Student: The target is an Acetobacter protein, an antitoxin Xre/MbcA/ParS-like toxin-binding domain-containing protein, or possibly one domain of it: MSIRTSLLKEIETVQKERSLSDRAFSLGATGNPKFMSRLRTGNVTLASIEAAKRYVASLKRTPAQEAVR

The starting nanobody is: QVQLAETGGGLVQPGGARTLSCAASESSLRLLAMGWYRQAPGKPRELVAEIYGNGNTEYGDSLKGRFTISRDNAANTVNLQMNNLAPEDTALYYCNAMYLRGVIPPEYWGQGTQVTVSS

Backbone model:
């Protein structure tokens, strides 16, 4: 499984758990509303991938009740 | 808590122009996105225009070329310049903003302002 495919699966899992739209994830992680669509087509930078990984880690550290707020 | 106040709606003749303004009550939060959506009777809400924290803009597919969004950072407002209005532009126009706060960015909606283009 490629690094991009593995990250996409991880993001989609977190999106489902936290009820995050692609827009909300994209803006929260990178400030770019099109990050998720670019990730799916492979048109992403290393910096944006790293920002998304940090954001996923933040989501996983945050209790579900606080994240919903 | 952020509140969004829309102004500028009303009745306009076909071919006319109008500017909508949306002022946010909070200036201390970092903006991720702020812009306009609209909903006509019997239709789903759709994106009109949005400006992002980095200054980039996006417009709804059916609206390109007639509408321009701009942001006044000093006043925490976005403005929507609408030109060459047609009856099809009649809708309730909602301001929307999303901010960088906490892990899940909070999203806010205005109450809406009606734009009616006479047929």
């Amino acid at each position: 499984m490629s690094i991009r495919t593995s990250l996409l699966k991880e993001i989609e899992t977190v999106q489902k758990e936290r009820s995050l739209s692609d827009r909300a994830f994209s803006l929260g992680a990178t400030g770019n509303p099109k990050f998720m669509s670019r990730l799916r087509t492979g048109n992403v930078t290393l910096a944006s991938i790293e920002a998304a990984k940090r954001y996923v880690a933040s989501l996983k550290r945050t209790p579900a009740q606080e994240a919903v707020r | 808590q952020v509140q969004l106040a829309e102004t500028g709606g009303g009745l306009v003749q076909p071919g006319g122009a109008r500017t909508l303004s949306c002022a946010a009550s909070e200036s201390s939060l970092r903006l991720l996105a702020m812009g306009w959506y609209r909903q006509a009777p019997g239709k789903p809400r759709e994106l009109v225009a949005e400006i992002y924290g980095n200054g980039n803009t996006e417009y709804g597919d059916s609206l390109k070329g007639r509408f321009t969004i701009s942001r006044d950072n000093a006043a925490n407002t976005v403005n929507l310049q609408m030109n060459n209005l047609a009856p099809e532009d009649t809708a309730l126009y909602y301001c929307n903003a999303m901010y960088l706060r906490g892990v899940i960015p909070p999203e806010y909606w205005g109450q809406g302002t009606q734009v009616t283009v006479s047929s």

How does it sit?

Tutor: Every structure and outcome here is computed, with no binding measured. Numbering is sequential along each chain, not by an antibody scheme. The binder's E50 and E107 form salt bridges with target R23, and its N96 hydrogen-bonds to that arginine. Binder L32, Y52 and M98 rest against target L27, with Y52 also meeting target P33 and M98 target A24. Binder V103 lies along target Y55, S58, L59 and T62, and binder I104 touches target L20 and A67.

Student: Hypothetically, would E50W, replacing CDR2's salt bridge to target R23, make binding worse or better?

Tutor: Far worse, by prediction. No reliable pose emerges, probably because tryptophan removes the complementary charge and adds bulk. The starting design remains the template, our best so far.

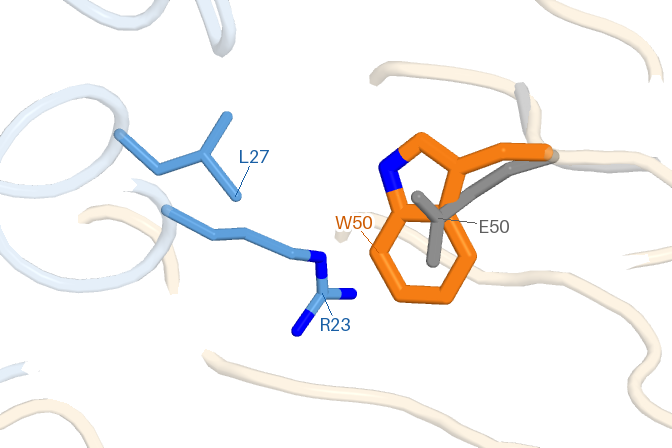
E50W is overlaid on the earlier pose near target R23 and L27, with the old side chain gray, the new one orange and target residues blue. These views use one predicted model apiece and draw its polar contacts as dashes; a bond that most other predictions lack is treated as absent in the text.

Student: In CDR3, V103 touches target S58, L59 and T62 and makes a backbone hydrogen bond to target Y55. Is V103Y a gain-of-affinity mutation?

Tutor: Yes, predicted affinity improves, and this becomes the template. Tyrosine keeps the hydrogen bond and lies against target Y55 and S58. Binder I104 shifts from target L20 to T62, while binder P105 settles onto target L20 and A24. Both the aromatic contact and the loop's new seating may help.

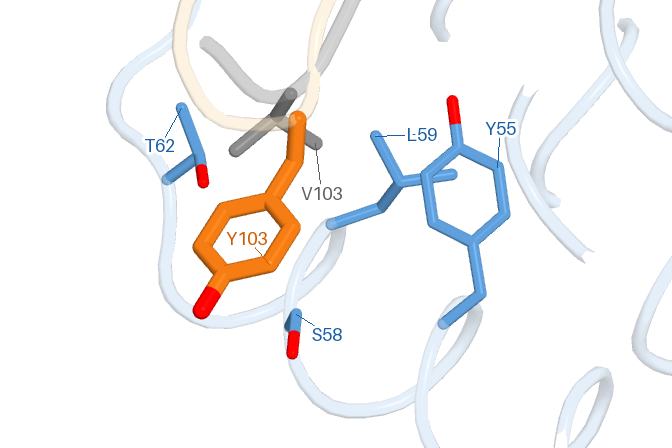
V103Y is shown with target Y55, S58, L59 and T62.

Student: I only have budget for variants that improve binding. Does L32S, at CDR1's contact with target L27, qualify?

Tutor: It doesn't; predicted binding drops sharply, and the binder cannot be placed with confidence. Small, polar serine probably leaves the target's leucine uncovered.

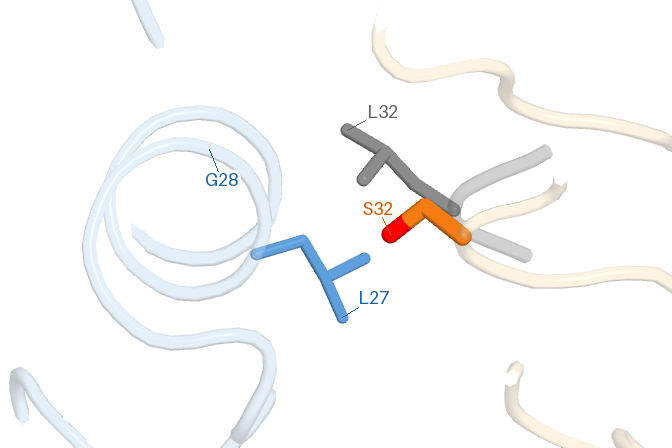
L32S is shown with target L27 and G28.

Student: My colleague thinks Y103L, removing the ring against target Y55 and S58, binds more poorly than the template. Is that true?

Tutor: Yes, the prediction agrees. Leucine keeps those contacts and the backbone bond, and adds target L59, T62 and A67. Both it and binder I104 form backbone bonds with A67, but binder P105 leaves target L20 and A24. The additions apparently fail to make up for losing the ring and the proline's seat.

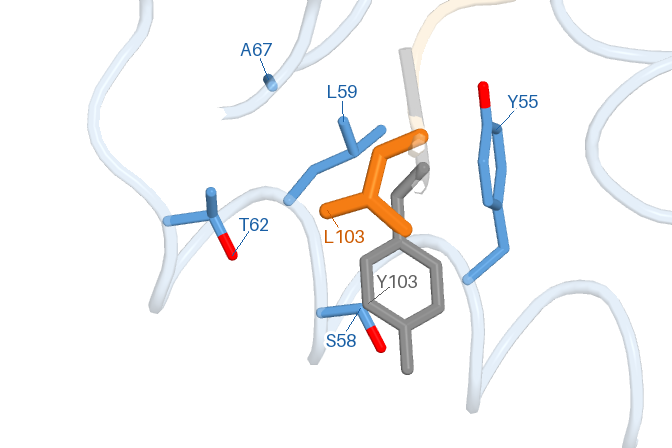
Y103L is shown with target Y55, S58, L59, T62 and A67.

Student: E58 in CDR2 only grazes target P33 and K34. Does E58Q retain, exceed or fall short of the template's binding?

Tutor: It retains it, as modelled, and the template stays. Glutamine grazes the same residues, and binder I104 loses target T62. The charge seems to matter little here.

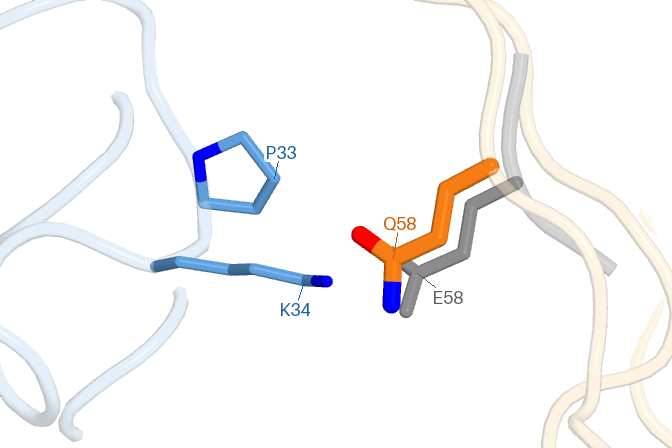
E58Q is shown with target P33 and K34.

Student: CDR3's P105 rests on target L20 and A24. Does binding survive P105L intact?

Tutor: No, it is predicted to weaken greatly, with no dependable pose. Proline's compact ring may both fit that nonpolar patch and hold the loop in shape.

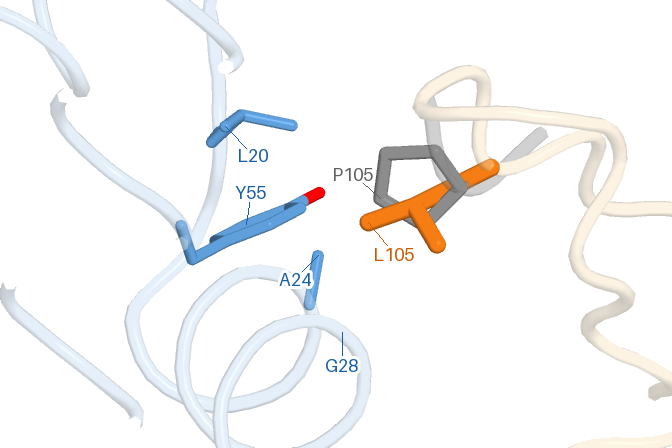
P105L is shown with target L20, A24, G28 and Y55.

Student: Would L32I, again at the contact with target L27, make binding worse or better?

Tutor: Much worse in the prediction, which finds no convincing placement. Isoleucine is similarly hydrophobic but branches nearer the backbone, so shape seems to matter too.

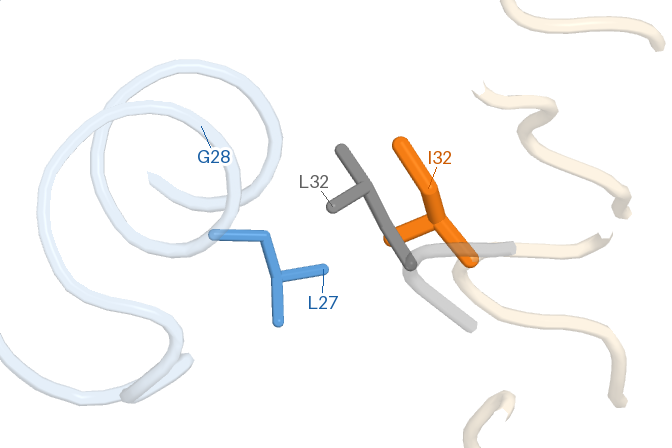
L32I is shown with target L27 and G28.

Student: Does Y103K, replacing the tyrosine against target Y55 and S58, gain affinity?

Tutor: No, computed affinity falls steeply and the pose becomes uncertain. A flexible, charged lysine is probably a poor substitute for a flat ring on this helix.

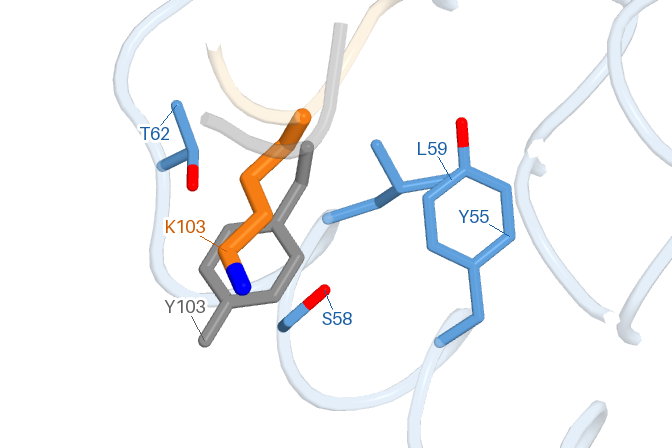
Y103K is shown with target Y55, S58, L59 and T62.

Student: N96 in CDR3 hydrogen-bonds to target R23. Does N96W earn a place in my budget?

Tutor: No, expected binding goes far down, with no trustworthy pose. Tryptophan likely loses that bond and crowds the arginine.

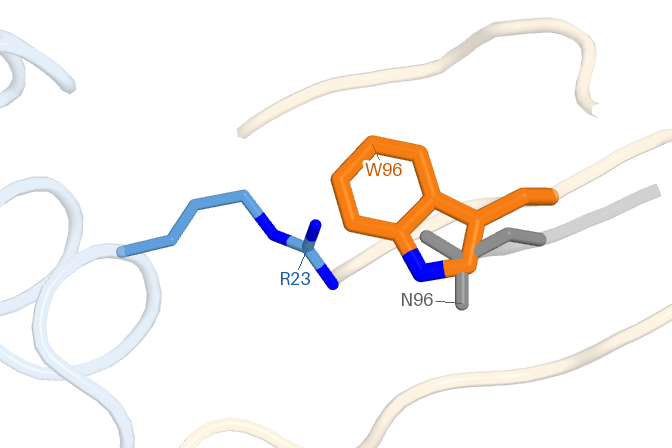
N96W is shown with target R23.

Student: My colleague expects L32H, swapping the leucine on target L27, to bind more poorly than the template. Your opinion?

Tutor: The prediction backs your colleague by a wide margin and leaves the pose unresolved. Alongside serine and isoleucine, histidine suggests this spot needs both leucine's shape and its nonpolar character.

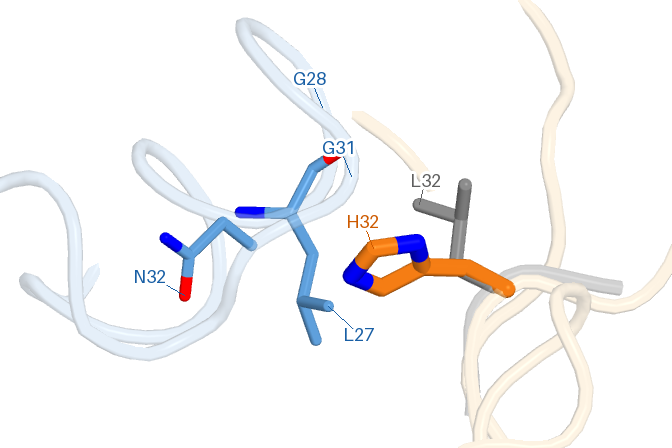
L32H is overlaid on the earlier pose near target L27, G28, G31 and N32.

Student: CDR2's N54 just brushes target G31. Does N54E match, exceed or fall short of the template?

Tutor: It roughly matches it in predicted binding and isn't carried forward. Glutamate brushes target T30 and G31, while binder I104 loses target T62. This position is probably too peripheral to matter much.

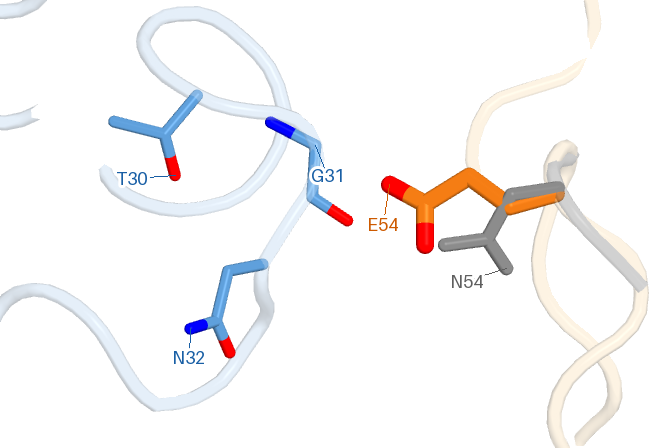
N54E is shown with target T30, G31 and N32.

Student: Does binding come through intact when Y103Q replaces the ring beside target Y55 and S58?

Tutor: No, modelled binding weakens. Glutamine keeps the backbone bond, hydrogen-bonds to target S58 and touches target T62. As with leucine, binder I104 returns to target L20, and binder P105 loses its patch. The extra hydrogen bond seems worth less than the arrangement tyrosine supports.

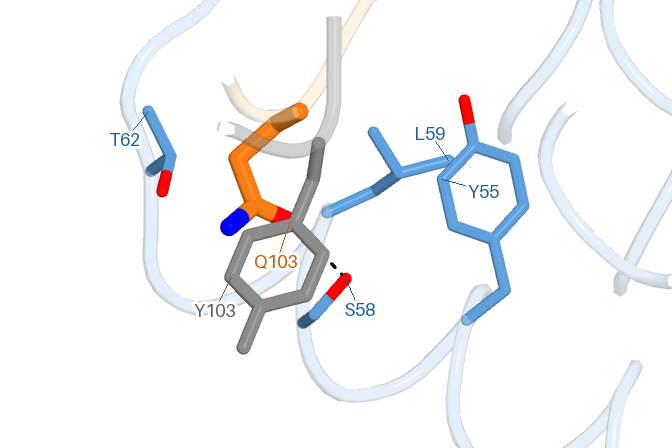
Y103Q is shown with target Y55, S58, L59 and T62.

Student: L100 in CDR3 hardly reaches target G28 and Y55. Would L100Y be worse or better?

Tutor: Predicted binding is far worse, with no credible pose. Such faint contacts don't explain that, though the larger ring may lack room or disturb the loop.

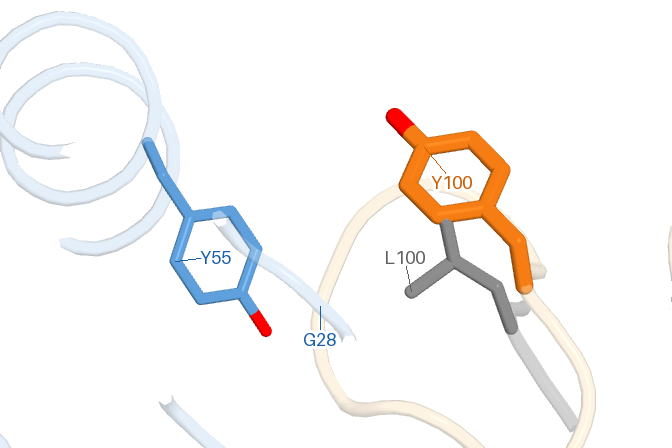
L100Y is shown with target G28 and Y55.

Student: CDR3's E107 forms a salt bridge with target R23. Is E107W a gain-of-affinity mutation?

Tutor: No, it greatly reduces predicted affinity, leaving no reliable placement. As at binder position 50, trading an acid for a bulky ring probably spoils the arginine's surroundings, though charge and size aren't separated.

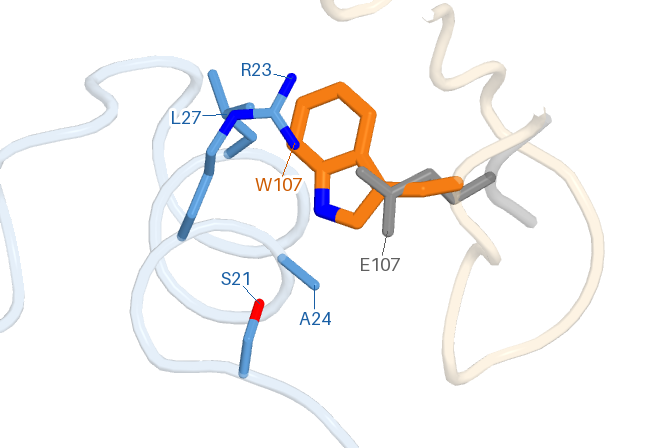
E107W is overlaid on the earlier pose near target S21, R23, A24 and L27.

Student: Does E58R, at the light contact with target P33 and K34, qualify for my budget?

Tutor: It doesn't; predicted binding is flat, so the template stays. Arginine puts a like charge near target K34, and binder I104 loses target T62. Perhaps solvent softens the repulsion at this edge.

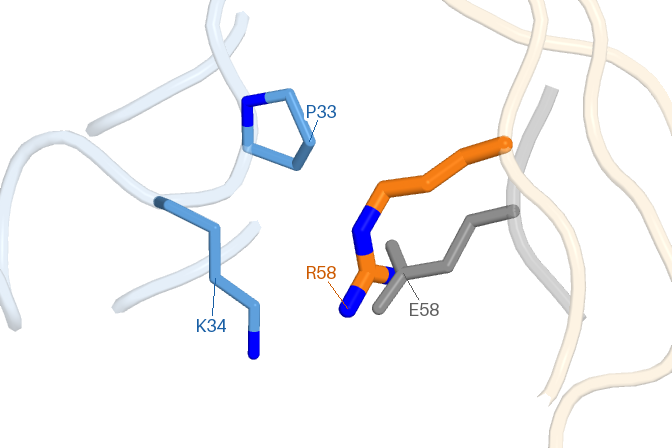
E58R is shown with target P33 and K34.

Student: CDR3's P106 has no consistent target contact. Is my colleague correct that P106R binds more poorly than the template?

Tutor: No, it is predicted to bind more strongly and becomes the template. Arginine makes no consistent contact either, but binder L32 gains target G28, and binder I104 gains target R18. The benefit looks indirect, perhaps from letting the loop adjust.

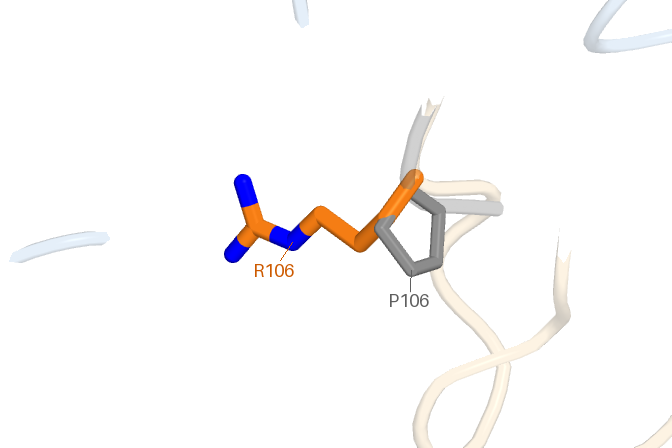
P106R is shown with no target residue close enough to draw.

Student: Which design is best overall?

Tutor: V103Y/P106R, which is predicted to bind far better than the start, with moderate confidence in its interface: QVQLAETGGGLVQPGGARTLSCAASESSLRLLAMGWYRQAPGKPRELVAEIYGNGNTEYGDSLKGRFTISRDNAANTVNLQMNNLAPEDTALYYCNAMYLRGYIPREYWGQGTQVTVSS

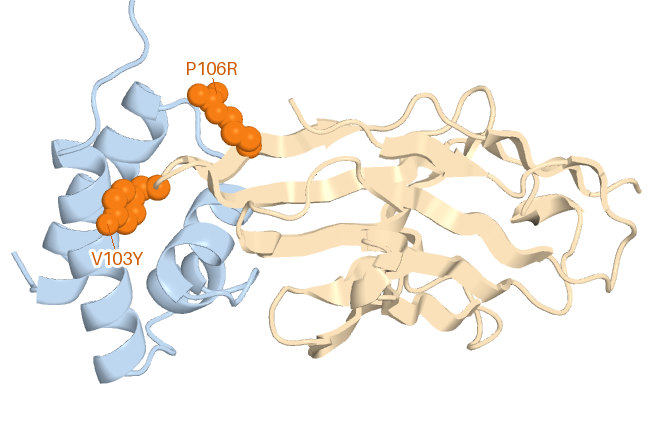
The final complex shows the target in pale blue and the binder in pale orange, with V103Y/P106R as orange spheres.

Student: So what does this target want from a binder?

Tutor: The predictions favor surrounding target R23 with acids at binder positions 50 and 107 and a small hydrogen-bonding partner at 96. They favor closely fitted packing: binder L32 on target L27 and G28, binder P105 on target L20 and A24, and binder Y103 on target Y55 and S58. Binder Y52, M98 and I104 also make contact, but no variant tests them.

On the binder, arginine is preferred to proline at 106. Positions 54 and 58 tolerate the mutations tried, although E58 does form a salt bridge with target K34 in the final model. The predictions argue against tryptophan around target R23 and, on the binder, against tyrosine at 100, leucine at 105, losing the ring at 103, and even a conservative replacement of L32.